The target was a protein segment annotated as pyruvate kinase from Clostridiaceae, possibly just one domain of the enzyme. The site was centred on an exposed loop mixing hydrophobic and charged side chains, bordered by strands and one face of a helix.

Target sequence: MSSIYIVDRIEGKYAVCETEKKEMVDIELTNIFGIVKEGKVILKREDGYYVDEEATIKRKDEIKKLMEGMWEE

Starting antibody Fv: VH: EVQLEESGGGLVTPGGSLRLSCAASGYPSDYSVESWVRQTPEKRLEWVAFIYSDGSYTSYPDTVKGRFTISRDDAKNTLYLQMSSLQSEDTAMYYCTRTIKPNEDYWGRGTTLTVSS VL: QAVVTQESALTTSPGETVTLTCRSSTGAVGNDLPANWVQEKPDHLFTGLIGAHGIRIAGVPVRFSGSLIGGKAALTITGAQTEDEAIYFCALWYDDFQVFGGGTKLTVL

This is the structural model for those sequences.
């Protein structure tokens, strides 16, 4: 039941997030639990939006490994 | 209204251990970012740990990593800071904080830790 | 490591607008370094004022606002009151760790 969002930027009282379908949606900052900034992974649950710090780190590490693989080739 | 009360501070010799507690009342949300922040004798504020209240993540600065452990007891709505290998630079007033949403932020009144021989 | 710098002291008068700033040694402060603002009054009374991204804490007077100005986080008090005499700390979030500034002592004469 969770949906995944990536914070693209902060505008006013909203986090502008990219969905899995590459669509942009606005989520009110007061509805997101956790430390919100661009690049954070957000999970939608039954009762709100939650920062997933472990997923955020994992995503950053996966991007970093992809860039390193490019250099090896 | 959420109220936070720290306890467990005292005088400890270097190398010692101590556990701080922070009891919350006022029926706070089930989800929050909960932290320990200390104020040194020089009046500087230093973050020392946070935990997401669902247990999904904890974080520590390098200065205390490996020596301090933040944890919760959900049944008692109580936040803990287990400290070991204490040194004189750990002397401070320790505050617990709780951020439920970006517009709800709570601080306790603090408990004093003195590390001295 | 990251150092967060604030003015050590500022003086204002009742009714004036004053702006406190918060700078990072790592570069410009934007929405990538969410800033929190906290007020300290005697005796060790800490009160959150501005949460991340300029969100005012519930119950905080509207004269307090948070913003980004010139690559710094800023706390503006519009129409300062005598009871605003206090020490103001900012804190910046660097992903999953937080660094506090040294605090600004605001005097209201």
């Amino acid at each position: 039941m969770s949906s995944i969002y990536i914070v693209d930027r902060i505008e006013g009282k909203y986090a502008v997030c990219e969905t899995e379908k590459k669509e942009m949606v606005d989520i009110e900052l007061t509805n997101i639990f956790g430390i919100v900034k661009e690049g954070k992974v957000i999970l939608k649950r039954e009762d709100g939006y939650y920062v997933d710090e472990e997923a955020t780190i994992k995503r950053k590490d996966e991007i970093k490994k992809l860039m390193e693989g490019m250099w090896e080739e | 209204e959420v109220q936070l009360e720290e306890s467990g501070g005292g005088l400890v010799t270097p190398g010692g251990s101590l556990r701080l507690s922070c009891a919350a009342s006022g029926y706070p949300s089930d989800y929050s970012v909960e932290s320990w922040v200390r104020q040194t004798p020089e009046k500087r504020l230093e973050w020392v740990a946070f935990i997401y209240s669902d247990g999904s993540y904890t974080s520590y600065p390098d200065t205390v990593k490996g020596r301090f452990t933040i944890s919760r007891d959900d049944a008692k709505n109580t936040l803990y800071l287990q400290m070991s290998s204490l040194q004189s630079e750990d002397t401070a007033m320790y505050y617990c904080t709780r951020t439920i949403k970006p517009n709800e932020d709570y601080w306790g009144r603090g408990t004093t830790l003195t590390v001295s021989s | 490591q990251a150092v967060v710098t604030q003015e050590s002291a500022l003086t204002t008068s009742p009714g004036e607008t004053v702006t406190l700033t918060c700078r990072s040694s790592t570069g410009a402060v934007g929405n990538d370094l969410p800033a929190n603002w906290v007020q300290e009054k005697p005796d060790h009374l800490f009160t959150g004022l501005i949460g991340a991204h300029g969100i005012r804490i519930a119950g905080v007077p509207v004269r307090f606002s948070g913003s980004l100005i010139g690559g710094k986080a800023a706390l503006t008090i519009t129409g300062a009151q005598t009871e605003d005499e206090a020490i103001y700390f900012c804190a910046l979030w660097y992903d999953d760790f937080q660094v506090f500034g040294g605090g600004t002592k605001l005097t209201v004469l």

Residues are numbered sequentially along each chain, not by an antibody convention. All structures and binding effects here are computed estimates that would need checking by experiment.

In the presence of heavy-chain V33I, predicted binding appeared essentially unaffected. Valine and isoleucine both rested against target Gly34 in the central loop. Heavy-chain Tyr52 lost its contact with that glycine and its hydrogen bond to the backbone of target Ile35, while light-chain Ile55 reached target Thr30. The extra methyl group brought no net benefit, and the starting design remained the baseline.

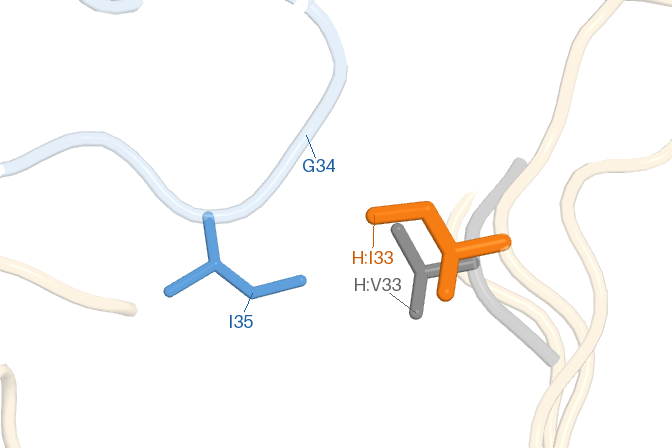
Heavy-chain V33I beside target Gly34 and Ile35, with the old side chain in gray, the new one in orange and target residues in blue. The close-ups each come from a single predicted structure, whose polar contacts are dashed; some don't hold up in repeat predictions, and the text doesn't count them.

What light-chain D95R produced was weaker predicted binding. The CDR-L3 aspartate had formed salt bridges with target Lys37 and Lys60, whereas arginine only grazed Lys37 and Lys40. Putting a positive charge among lysines probably cost more than two new backbone hydrogen bonds elsewhere could repay, and the aspartate stayed.

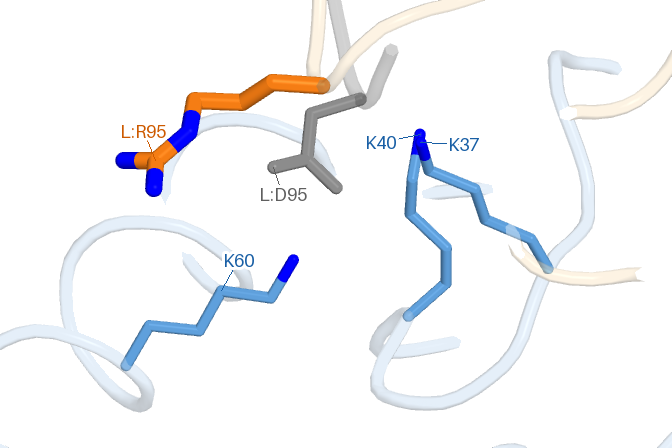
Light-chain D95R with target Lys37, Lys40 and Lys60.

Basically, heavy-chain I100A left computed binding where it was. Both isoleucine and alanine merely brushed target Phe33, so the bulk of this CDR-H3 side chain seemed to contribute little. The replacement was not kept.

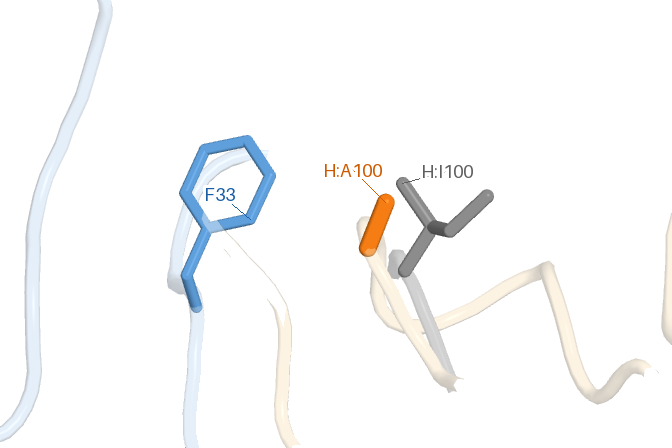
Heavy-chain I100A near target Phe33.

In the heavy-chain S29N variant, modelled recognition of the target was about equal to the baseline's. Neither side chain made lasting contact from this CDR-H1 position, so exchanging one small polar residue for another had little to act on. Serine was retained.

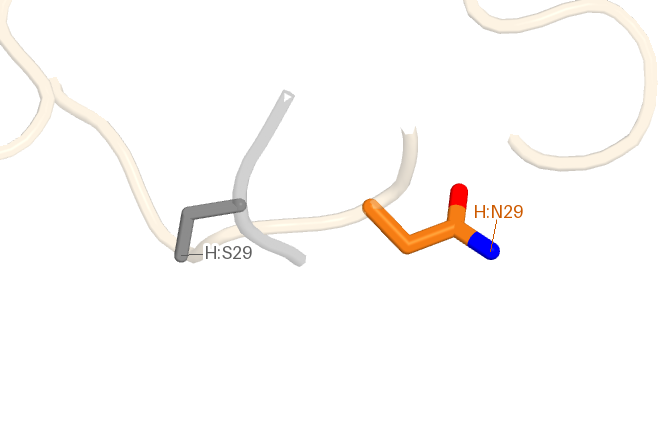
Heavy-chain S29N, with the old binder laid onto the new pose and no target residue close enough to draw.

When it came to light-chain W93S, predicted binding got worse. The CDR-L3 tryptophan had lain against target Ile35, but serine scarcely reached it or Lys37. A small polar group presumably could not cover that hydrophobic side chain as the broad indole had, and the variant was dropped.

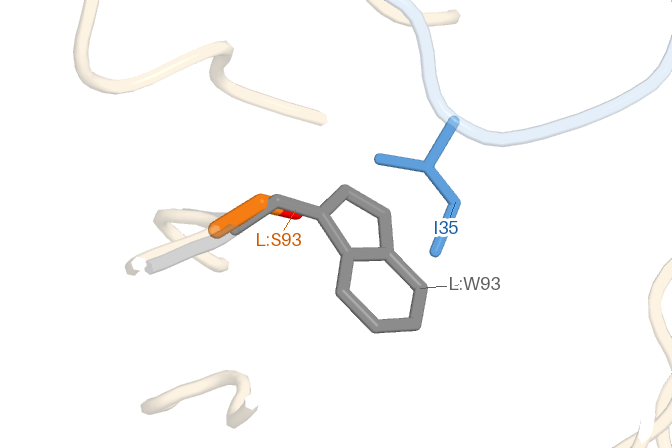
Light-chain W93S beside target Ile35.

With light-chain P34V present, the binder's modelled hold on the target loosened. Valine leaned on target Lys37 just as proline had, but light-chain Asp32 now sat close to target Glu38, pairing two negative charges. Proline's rigid ring may have held CDR-L1 in a shape that avoided this encounter, and it stayed in the baseline.

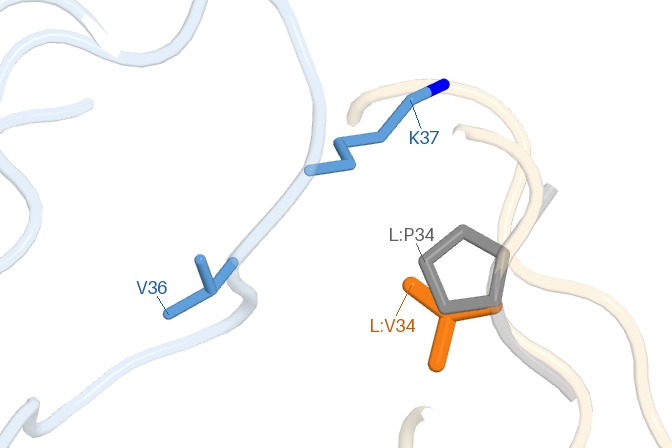
Light-chain P34V with target Val36 and Lys37.

In the presence of light-chain D95K, predicted binding appeared greatly diminished. Both salt bridges vanished again, and the lysine made only glancing contact with target Lys37. Heavy-chain Phe50 also left target Ile35, and heavy-chain Tyr52 lost its hold on Gly34 and the Ile35 backbone, although heavy-chain Ile100 settled against Phe33. This variant was discarded too, and the two charge reversals together suggested that the target's lysines favored an acidic partner.

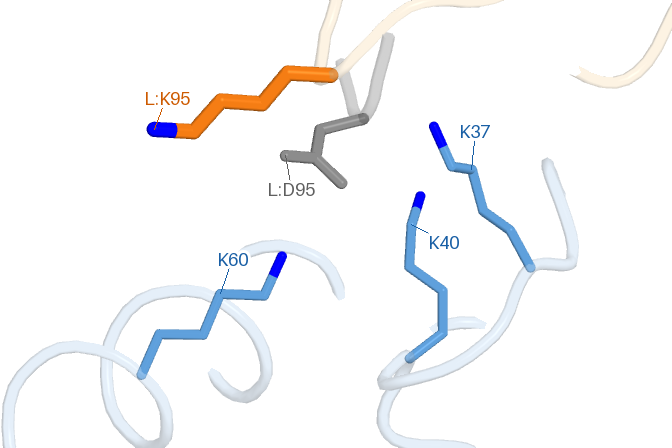
Light-chain D95K with target Lys37, Lys40 and Lys60.

What heavy-chain P102Q produced was tighter predicted binding. The CDR-H3 proline had sat against target Leu29 and Thr30. Glutamine kept the Leu29 contact and added hydrogen bonds to the backbone of target Ile32 and Gly34. Its amide can both donate and accept hydrogen bonds, which probably suited the loop's exposed peptide groups in a way proline could not. This variant became the baseline.

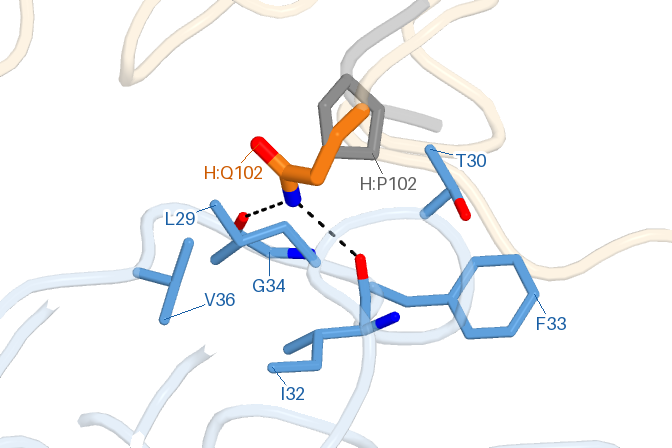
Heavy-chain P102Q with target Leu29, Thr30, Ile32, Phe33, Gly34 and Val36.

Heavy-chain Y57I pushed computed binding downward. In CDR-H2, isoleucine touched the same helix residues as tyrosine, target Glu53, Glu54 and Ile57. The losses came nearby, where heavy-chain Val33 and Tyr52 left target Gly34 and heavy-chain Phe50 left Ile35. The flat aromatic ring may therefore have helped seat its neighbours on the loop, and it was retained.

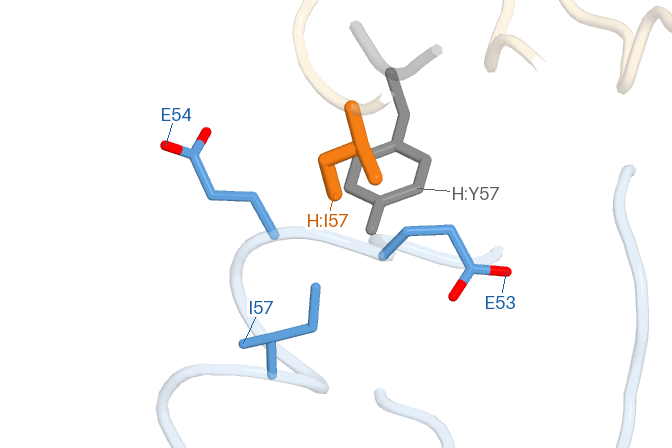
Heavy-chain Y57I against target Glu53, Glu54 and Ile57.

In the light-chain W93Y variant, predicted recognition was poorer than in the baseline. Tyrosine still lay against target Ile35, so the contacts alone did not explain the decline. Taken with the serine result, it hinted that the larger surface of the indole mattered, and tryptophan stayed.

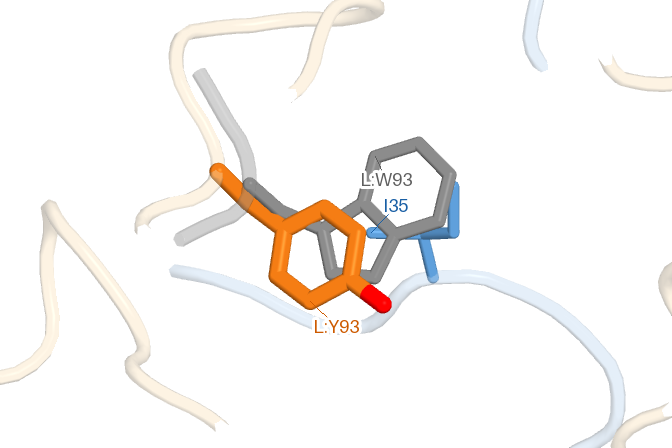
Light-chain W93Y beside target Ile35.

As for heavy-chain Y31H, modelled binding got better. Histidine preserved the CDR-H1 tyrosine's contacts with target Phe33 and Tyr50, reached Asp47, and formed hydrogen bonds with both Asp47 and Tyr50. The compact imidazole apparently suited this partly aromatic, partly polar patch by offering a flat face and hydrogen-bonding nitrogens together. It joined P102Q in the baseline.

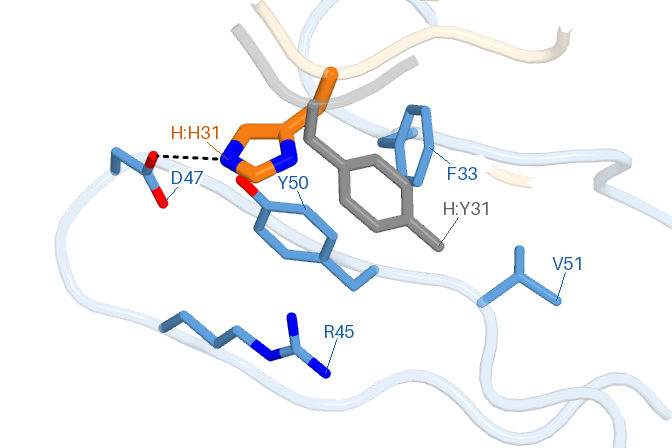
Heavy-chain Y31H with target Phe33, Arg45, Asp47, Tyr50 and Val51.

Once heavy-chain S56R was present, the predicted hold on the target loosened. The CDR-H2 serine had lightly touched target Glu54, but arginine formed no salt bridge there and found no stable partner at all. Light-chain Ile55 also lost contact with target Lys13. These small changes did not clearly account for the result, and serine was kept.

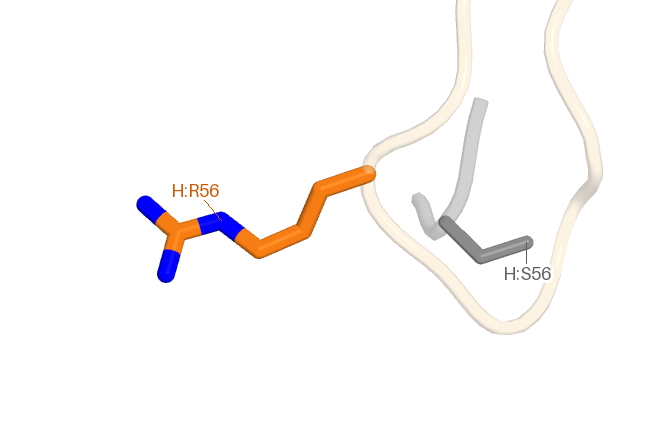
Heavy-chain S56R, with no target residue close enough to draw.

In the presence of heavy-chain K101R, computed binding appeared little changed. The CDR-H3 lysine had rested on target Thr30, while arginine rested on Phe33, and heavy-chain His31 lost its hydrogen bond to target Asp47. Either long basic side chain seemed acceptable along the loop, so the baseline stood.

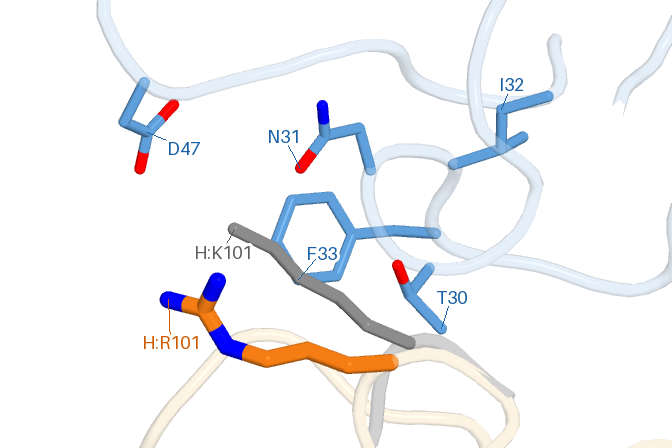
Heavy-chain K101R with target Thr30, Asn31, Ile32, Phe33 and Asp47.

What heavy-chain S53G produced was stronger predicted binding. Serine had only skimmed target Phe33, and glycine made no persistent contact. Elsewhere, heavy-chain Asp30 came against target Tyr50 and heavy-chain Gln102 reached Thr30, though light-chain Ile55 left Lys13. The benefit was probably indirect, with glycine's small size or backbone freedom in CDR-H2 letting the other loops settle closer. It was carried into the baseline.

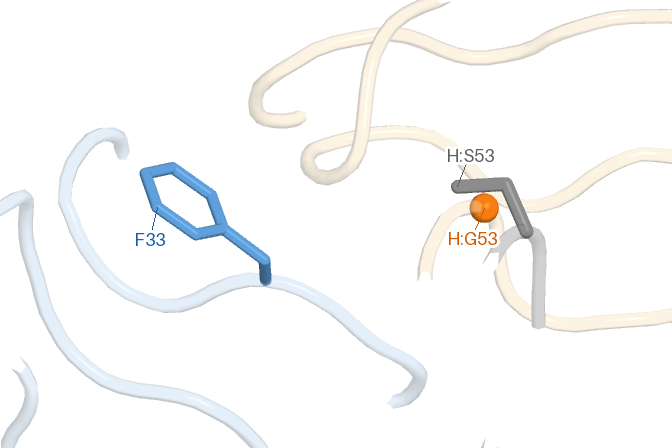
Heavy-chain S53G near target Phe33.

Tried on this new baseline, heavy-chain S56R pushed predicted binding sharply downward. In place of serine's light touch on target Glu54, arginine brought its positive charge close to target Arg45. Heavy-chain Asp30 left target Tyr50, and heavy-chain Tyr52 lost both its packing and its backbone hydrogen bond with target Ile35. Repulsion may have deepened the loss this time, but both attempts suggested that a long basic side chain fitted poorly here. It was not kept.

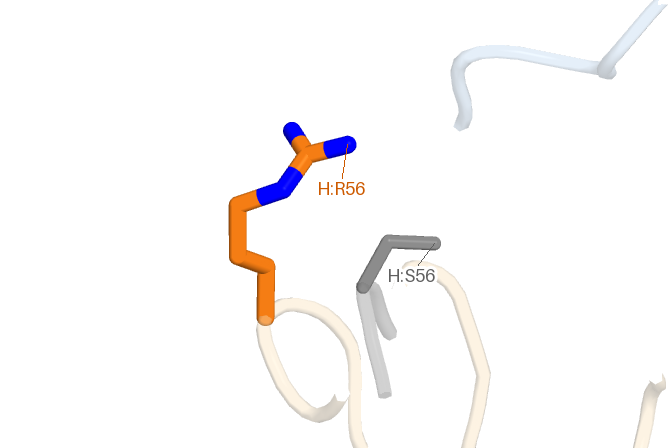
Heavy-chain S56R on the Gly53 baseline, with no target residue close enough to draw.

The best design overall carried heavy-chain Y31H, S53G and P102Q with an unchanged light chain. It was predicted to bind far better than the starting design, and its interface was modelled with confidence.

Final antibody Fv: VH: EVQLEESGGGLVTPGGSLRLSCAASGYPSDHSVESWVRQTPEKRLEWVAFIYGDGSYTSYPDTVKGRFTISRDDAKNTLYLQMSSLQSEDTAMYYCTRTIKQNEDYWGRGTTLTVSS VL: QAVVTQESALTTSPGETVTLTCRSSTGAVGNDLPANWVQEKPDHLFTGLIGAHGIRIAGVPVRFSGSLIGGKAALTITGAQTEDEAIYFCALWYDDFQVFGGGTKLTVL

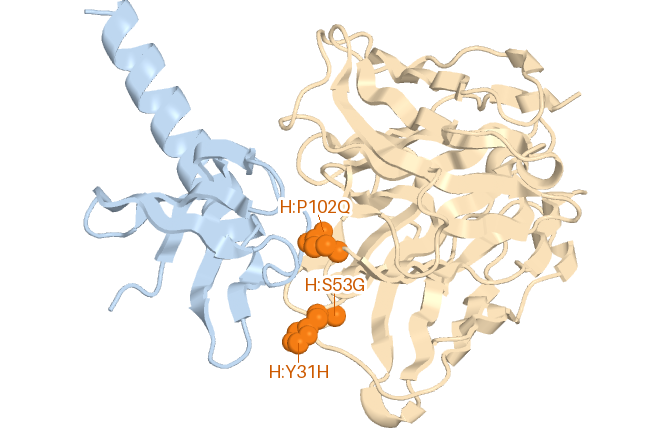
The final complex, with the target in pale blue, the binder in pale orange and side chains that differ from the start as orange spheres.

Taken together, the predictions favored a binder that enclosed the target loop from Leu29 to Lys37 with aromatic rings and well-placed hydrogen bonds. Light-chain Trp93 and heavy-chain Phe50 and Tyr52 covered target Ile35, while heavy-chain Tyr57 lay on the helix. An amide at heavy-chain 102 suited the loop backbone, and histidine at heavy-chain 31 suited target Asp47 and Tyr50. An acid was preferred at light-chain 95, facing target Lys37 and Lys60, and heavy-chain Asp54 made a similar, untested pairing with Arg45. Glycine at heavy-chain 53 and proline at light-chain 34 seemed to help through loop shape, whereas heavy-chain 29, 33, 100 and 101 tolerated the replacements tried. The predictions argued against basic side chains at light-chain 95 or heavy-chain 56, and against smaller ones in place of light-chain Trp93 or heavy-chain Tyr57.